Designing a nanobody against a bacterial DUF1841 protein

A glycine sits in a loop on the surface of our target, a bacterial protein of the DUF1841 family. With no side chain, it leaves its backbone open to whatever comes close. A glutamate lies on one side of it and a phenylalanine on the other, so this short stretch offers a binder a charge, bare backbone and an aromatic ring.

The target sequence: MSDSKKRNPQKPYKGVSSALVEGEHSPALQAVLLEAVDNQIAHLNPPEVKATFDRLRSEGFSEEDARRLIGAILVSEVFDILKNDEPYNEARYVAALNRLPKMPWD

The starting binder, a nanobody: DVQLQESGGGLVQAGGSLRLSCAASGSLNSFFFVGWWRQAPGKEREFVARITRSGTTTLADSVKGRFTISIDSAENTLALQMNRLKPEDTAVYYCFARDTRKYWGQGTQVTVSS

Modelled complex:
């Protein structure tokens, strides 16, 4: 399965673009994505984001890497929404977070 | 693309030691973590050890206290020091690296004779 087949979900999260999703390739997109992750953590929306962040930190990932791991899942969900015109699927997002550092496309 | 190449496998007597190395064509520090998995004949590939970019190590329960994982940043190599080897450690050992994708080496055979 190719990363180019990942969908661009459209979400209410501020500043996340569905057209992008190689977070490693665009510093501006990466910054927007990490801000969205920070907002999810701060507002507990969904609360599983903070829970996942805390778990990843306890597993030895730095704050930056924990945010980037969560960000990779978020960008994949944003691709799904926007590219396939699908609604936000919180259950799928949460399930993917729980499996980190395994990725849903593994 | 990143290429991973293992070395250091071989035959060793039970109770002995072996050191595996993994060379990478790209910087190992570019990954969230790197590590080792192994696969014994007829079994699924199983986790052995990982080390994160920050240096935190995680080892499978079956190898804790016997195996040590480390990165030599100057040489850009990942190592697995295996001590007090048991016949059940016999497997093909794979170097593994994780960013948004998975990268596997070709594998190196470790055989522990009783």
């Amino acid at each position: 399965m190719s990363d180019s087949k990942k969908r661009n979900p459209q979400k209410p999260y501020k500043g996340v673009s569905s057209a992008l999703v190689e977070g490693e390739h665009s510093p501006a997109l990466q910054a927007v994505l990490l801000e969205a992750v920070d907002n999810q953590i701060a507002h507990l929306n969904p609360p599983e984001v903070k829970a996942t962040f805390d778990r990843l930190r306890s597993e030895g990932f730095s704050e930056e890497d924990a945010r980037r791991l969560i960000g990779a899942i978020l960008v994949s969900e944003v691709f799904d929404i926007l590219k396939n015109d699908e609604p936000y699927n919180e259950a799928r997002y949460v399930a993917a977070l729980n499996r980190l550092p395994k990725m849903p496309w593994d | 693309d990143v290429q991973l190449q293992e070395s250091g496998g071989g035959l060793v007597q039970a109770g002995g030691s072996l050191r595996l190395s993994c060379a990478a064509s790209g910087s190992l520090n570019s990954f969230f973590f790197v590590g080792w998995w192994r696969q014994a004949p007829g079994k699924e590939r199983e986790f052995v050890a990982r080390i994160t970019r920050s240096g935190t190590t995680t080892l499978a329960d079956s190898v804790k206290g016997r195996f040590t994982i480390s990165i030599d940043s100057a040489e850009n190599t990942l190592a697995l020091q295996m001590n007090r080897l048991k016949p059940e450690d016999t497997a093909v050992y794979y170097c593994f690296a994780r960013d948004t994708r998975k990268y596997w080496g070709q594998g190196t055979q470790v055989t522990v004779s009783s």

None of these binders has been made or assayed, so every structure and binding effect is a prediction. Each candidate carries one script-chosen substitution and is compared with the reference, the best design so far. Residues are numbered sequentially along each chain, not by an antibody scheme, and CDR1, CDR2 and CDR3 are the nanobody's binding loops.

The first candidate is T52E, in CDR2. All told, this variant is predicted to bind the target more weakly. The binder's T52 donates or accepts a hydrogen bond at the backbone of that glycine, target G60, and rests against both G60 and F61. With glutamate there, the binder cannot be placed with confidence. A plausible reason is that the new negative charge sits too near the target's E59.

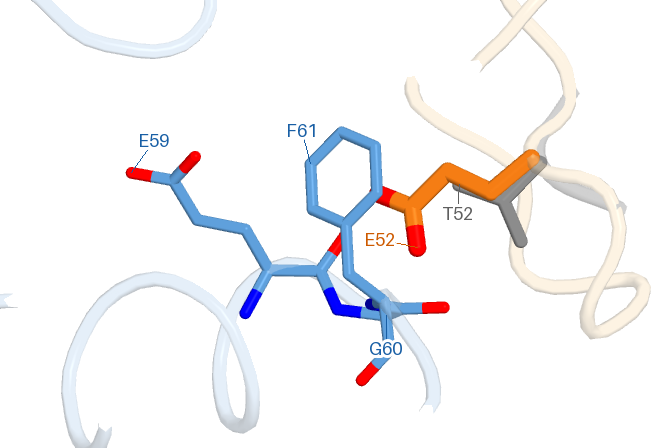
T52E laid onto the reference pose, with the old side chain in gray, the new one in orange and target E59, G60 and F61 in blue. The close-ups each come from a single predicted structure, whose polar contacts are dashed; the text follows the consensus of the predictions, so the two can differ.

Next comes R98E, in CDR3. Its predicted affinity is far lower than that of the reference. The binder's R98 forms a salt bridge with target D106 and lies against target M103. The variant has no reliable pose, but reversing the charge would be expected to turn attraction to D106 into repulsion.

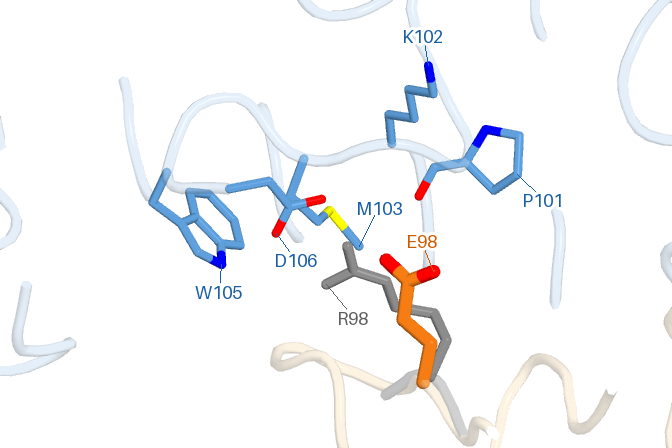
R98E overlaid on the reference pose, with target P101, K102, M103, W105 and D106.

The short version for S54D, in CDR2: likely much worse binding. The binder's small serine hydrogen-bonds to the backbone of target G60, and no trustworthy complex emerges once it is replaced. Aspartate is larger, charged and normally unable to donate a hydrogen bond from its side chain, any of which could matter so close to the target's backbone.

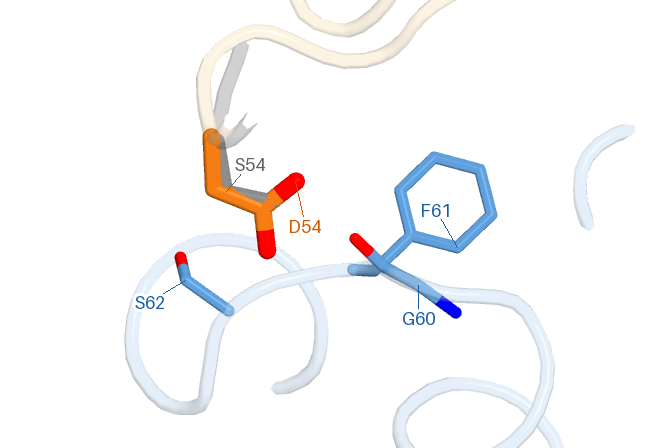
S54D placed on the reference pose beside target G60, F61 and S62.

The model suggests that T56V, also in CDR2, leaves affinity for the target higher than before. The binder's threonine touches target G60, and so does the valine. The two side chains have nearly the same shape, with a methyl group replacing a hydroxyl. The unchanged contact does not explain the gain, though a nonpolar group may be easier to bury here. T56V is carried forward in the new reference.

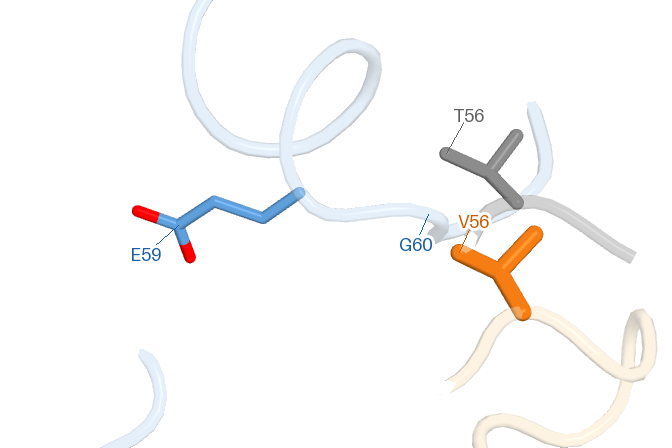
T56V next to target E59 and G60.

The next candidate adds R50L, in CDR2. All told, it is expected to bind far more weakly. In the reference, the binder's R50 makes a salt bridge with target E59. Leucine is shorter and uncharged, so it cannot keep that pairing, which may be why the variant finds no convincing position on the target.

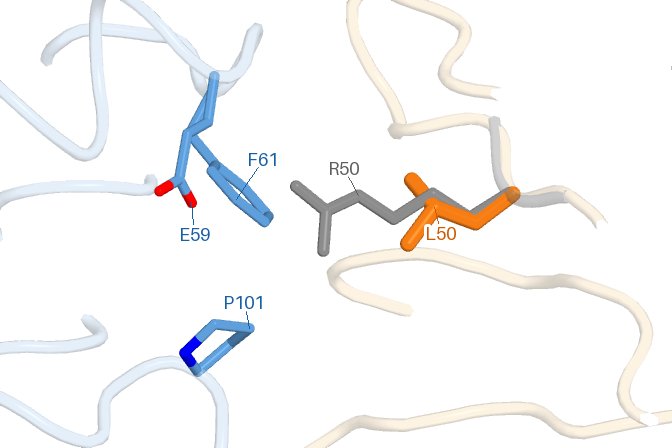
R50L laid onto the reference pose, with target E59, F61 and P101.

For R98Y, computed affinity falls far below that of the reference. Tyrosine is large enough that it might cover target M103 as the binder's arginine does, but it has no positive charge for target D106. The binding arrangement becomes uncertain, suggesting that bulk alone is no replacement for arginine.

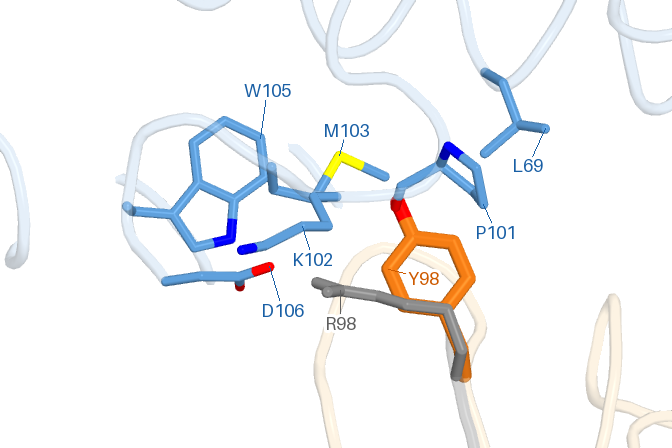
R98Y overlaid on the reference pose among target L69, P101, M103, W105 and D106.

The short version for R98G: binding is likely to be much worse. Glycine removes the binder side chain that reaches target M103 and D106, and no dependable pose remains. It may also loosen CDR3. Since glycine adds neither bulk nor charge, the result suggests that the arginine itself contributes something useful.

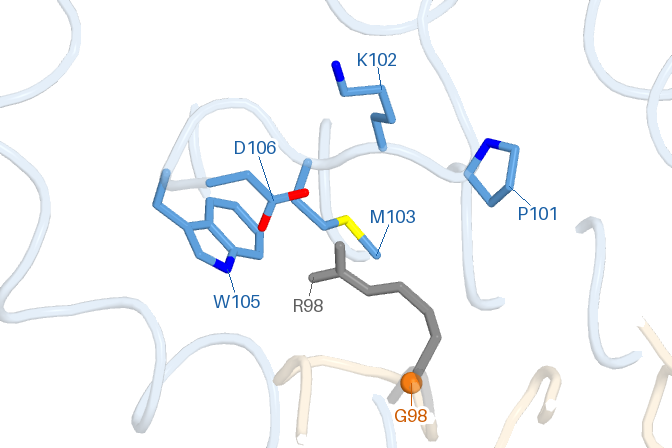
R98G on the reference pose, facing target P101, M103, W105 and D106.

In CDR1, the model suggests that F32I leaves affinity far lower than before. The binder's F32 lies against D65, R68 and L69 on a target helix. Isoleucine is also hydrophobic, but it is smaller and branched where phenylalanine is broad and flat. It probably cannot cover the same surface, although the variant's pose is too uncertain to show this.

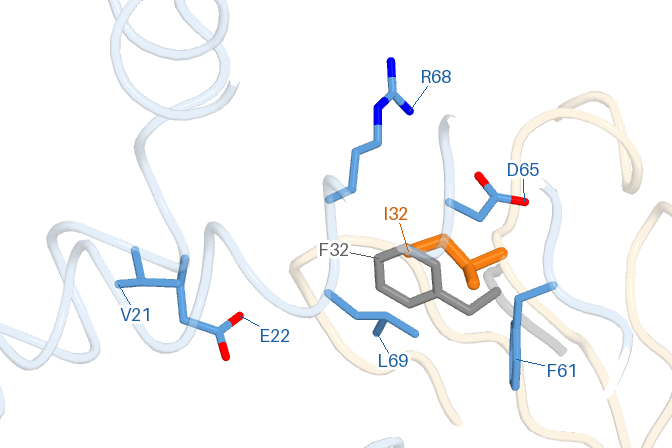
F32I among target V21, E22, F61, D65, R68 and L69.

Back in CDR3, the substitution is R98D. All told, the prediction is for much weaker binding, with no well-defined complex. Aspartate has little of the reach that brings the binder's arginine to target M103, and it carries the same charge as target D106. As with glutamate, losing the salt bridge is a likely part of the cost.

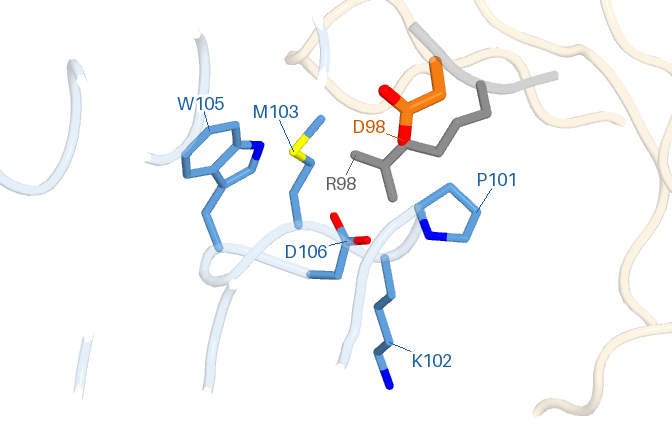
R98D near target P101, M103, W105 and D106.

Against the reference, variant R50D has far lower predicted affinity. A short acid replaces the binder arginine that pairs with target E59, and the binder no longer docks convincingly. Repulsion may contribute, but neutral leucine also fares badly, so the simpler inference is that this reference relies on what the arginine supplies.

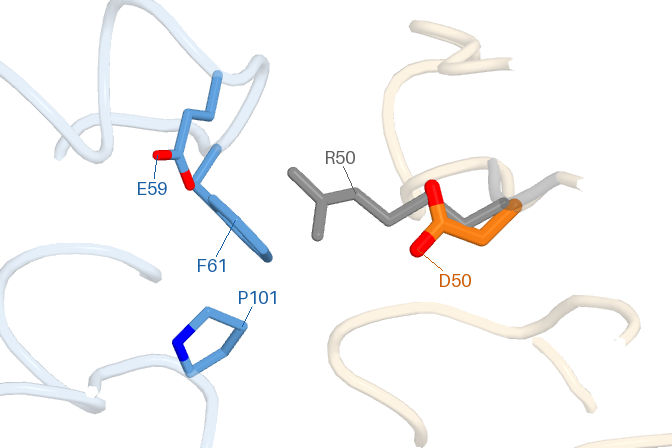
R50D superimposed on the reference pose, with target E59, F61 and P101.

In short, R98N likely means much worse binding. Asparagine can form hydrogen bonds, but it has neither the charge for a salt bridge with target D106 nor the long arm that the binder's arginine lays against target M103. No reliable pose results, so polarity alone appears insufficient.

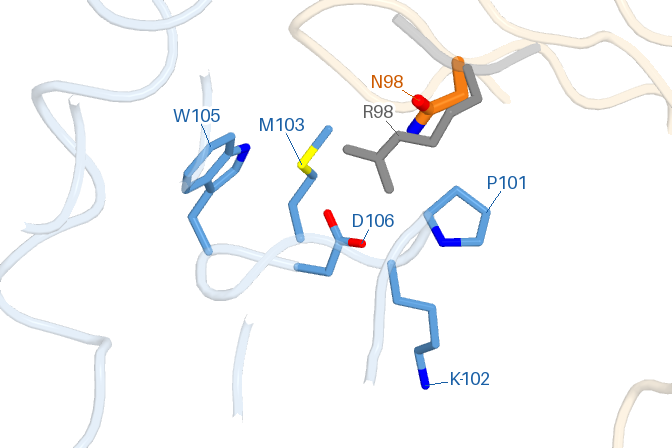
R98N laid onto the reference pose alongside target P101, M103, W105 and D106.

The model suggests that F33W, in CDR1, leaves affinity much lower than before. The binder's F33 nestles against target F61 and P101, both natural partners for an aromatic ring. Tryptophan keeps the aromatic character, yet its placement is uncertain. Its larger double ring may not fit the space that phenylalanine occupies.

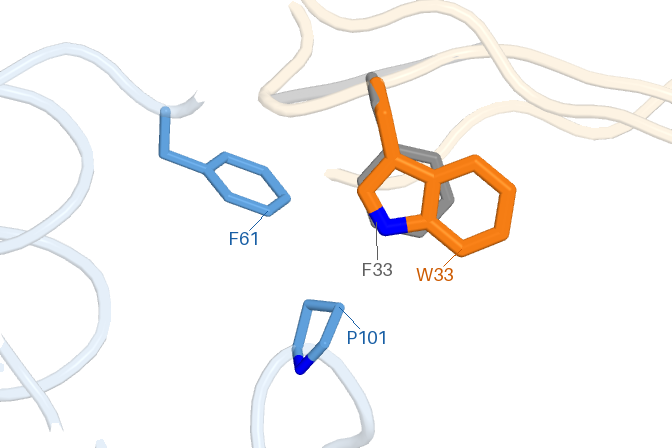
F33W with target F61 and P101.

V56I revisits the valine introduced in CDR2. All told, this variant is predicted to bind the target more weakly. Isoleucine touches target G60 just as valine does, so the contacts leave the difference unexplained. Taken with the threonine result, it hints that the spot suits a nonpolar side chain but has no use for an extra carbon. The reference keeps V56.

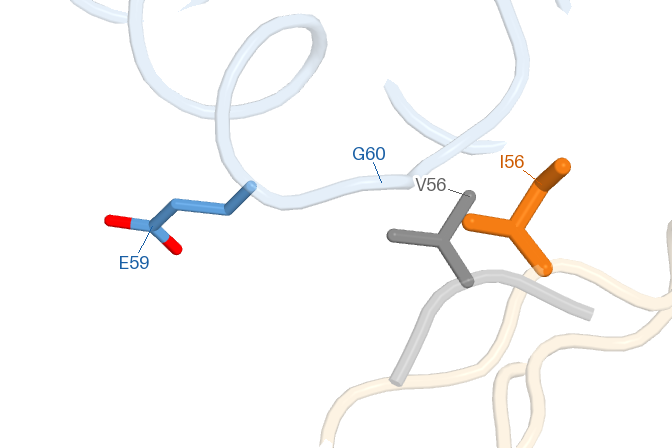
V56I beside target E59 and G60.

K102E changes a lysine in the binder's CDR3, not to be confused with the target's own K102. Its modelled affinity is far lower than the reference's. The binder's lysine leans on target D106 without a defined salt bridge, though its positive charge may still help near that acid. Glutamate would remove any such benefit, and it yields no credible pose.

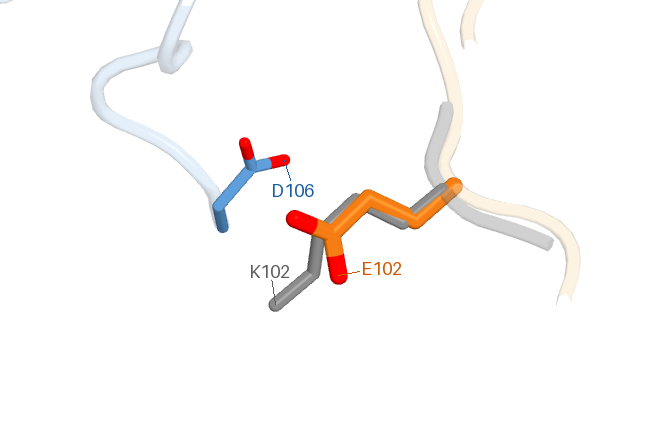
Binder substitution K102E next to target D106.

The short version for F32W: likely a large loss of binding. The binder's phenylalanine fits against target D65, R68 and L69, whereas the tryptophan variant cannot be positioned reliably. With both a smaller aliphatic group and a larger aromatic one disfavored, the position seems to need a particular shape as well as hydrophobicity.

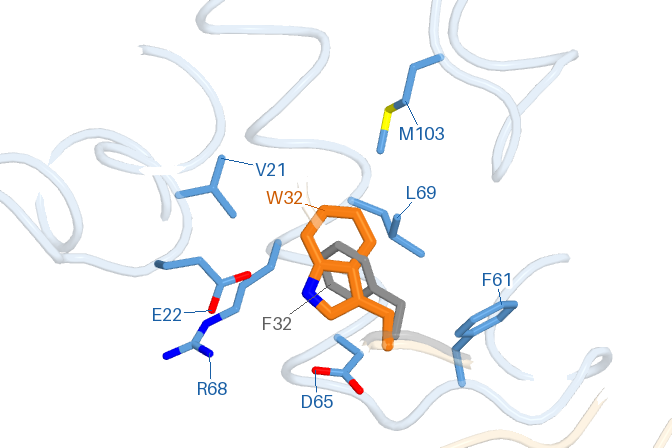
F32W overlaid on the reference pose among target V21, E22, F61, D65, R68, L69 and M103.

The model suggests that the binder substitution K102N leaves affinity far lower than before. Lysine's contact with target D106 gives way to an unresolved pose. Asparagine is neutral, so repulsion cannot explain both results at this position. The lysine's positive charge, its length or both are probably what matter.

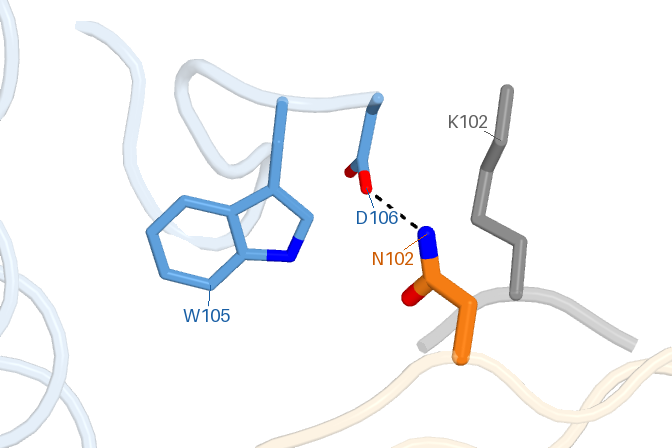
Binder substitution K102N with target W105 and D106.

In CDR2, the next substitution is S54L. All told, the variant is computed to bind much more weakly. In the current reference, the binder's S54 only grazes target G60, F61 and S62, yet leucine leaves no dependable complex. Such light contact does not explain so large a loss. Because aspartate and leucine are both bigger than serine, a shortage of room is one reasonable guess.

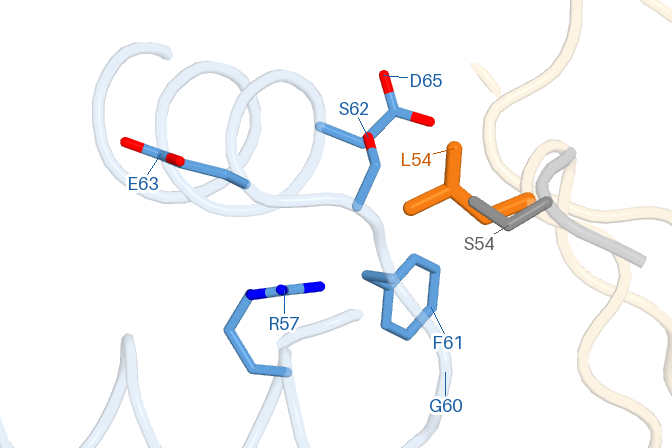
S54L placed on the reference pose near target R57, G60, F61, S62, E63 and D65.

For T52Y, predicted affinity is far higher than that of the reference. The binder's threonine hydrogen-bonds to the backbone of target G60 and touches G60 and F61. Tyrosine bonds to the backbone of target E59 instead and spreads across E59, G60 and F61. A flat ring can approach a glycine closely, which may be why it suits this stretch.

The rest of the interface shifts too. The binder's F32 gains contact with target F61, while its R50 loses the salt bridge to target E59 and its R98 no longer rests on target M103. The new arrangement apparently outweighs those losses. T52Y joins T56V in the reference.

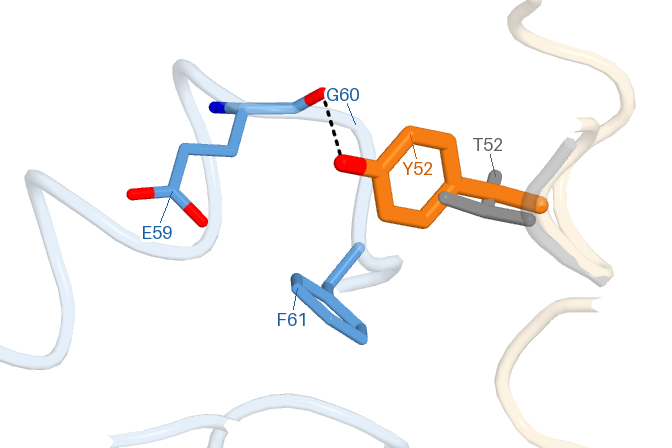
T52Y against target E59, G60 and F61.

The short version for Y52N: likely far worse binding. Asparagine can still make hydrogen bonds, but it lacks the reach and the ring that the binder's tyrosine lays over target E59, G60 and F61. The variant has no clear pose, which fits the idea that covering this surface is much of tyrosine's value.

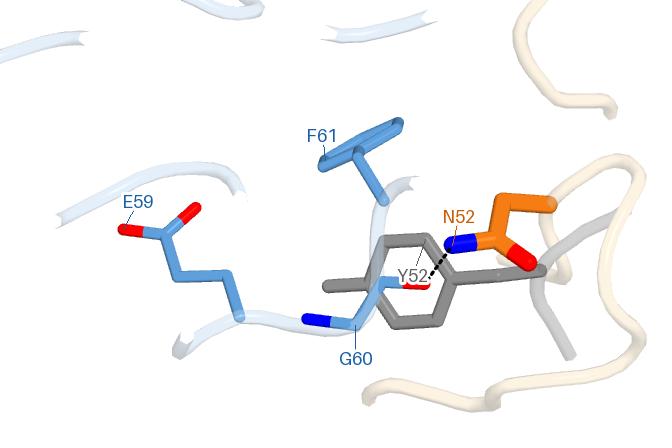
Y52N with target E59, G60 and F61.

The best design overall carries T52Y and T56V. It is predicted to bind far better than the starting nanobody, and its interface is modelled with moderate confidence.

The final sequence: DVQLQESGGGLVQAGGSLRLSCAASGSLNSFFFVGWWRQAPGKEREFVARIYRSGVTTLADSVKGRFTISIDSAENTLALQMNRLKPEDTAVYYCFARDTRKYWGQGTQVTVSS

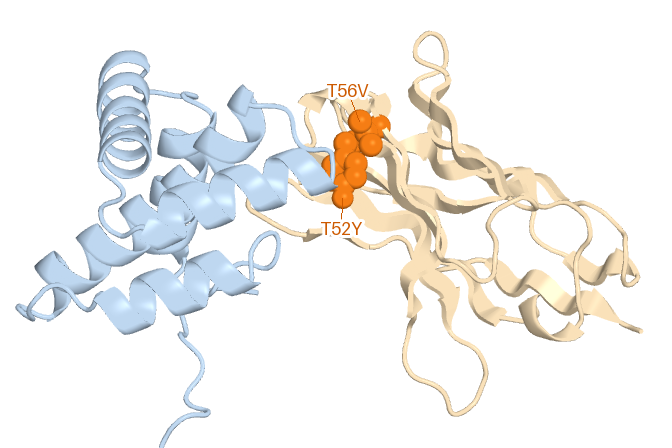
The whole final complex, with the target in pale blue, the binder in pale orange and the side chains from T52Y and T56V as orange spheres.

What the predictions favor for this target is, first, a close fit between CDR2 and the target's E59, G60 and F61. That means tyrosine at binder position 52, to cover the stretch and bond to its backbone, a small serine at 54 and a compact, nonpolar valine at 56. In CDR1 they favor phenylalanine at both 32 and 33, the former against target F61, D65, R68 and L69 and the latter against target F61 and P101.

They also favor long, positive side chains facing the target's acids, above all the binder's R98 and K102 near target D106. The binder's R50 is worth keeping, with the caveat that it is only varied before Y52 arrives and its salt bridge disappears. In the final model, binder R53 pairs with target D65 while sitting near the like-charged R68, and binder T100 meets target S18, V21 and W105. Neither is varied, so their importance is untested.

The predictions argue against acids at binder positions 50, 52, 54, 98 and 102, and against trading R50, R98 or the binder's K102 for neutral residues. They also discourage giving up the ring at 32 or 52, or adding bulk as tryptophan at 32 or 33, leucine at 54 or isoleucine at 56. Among these candidates, a larger side chain pays off only at position 52, where tyrosine lies across the target's glycine.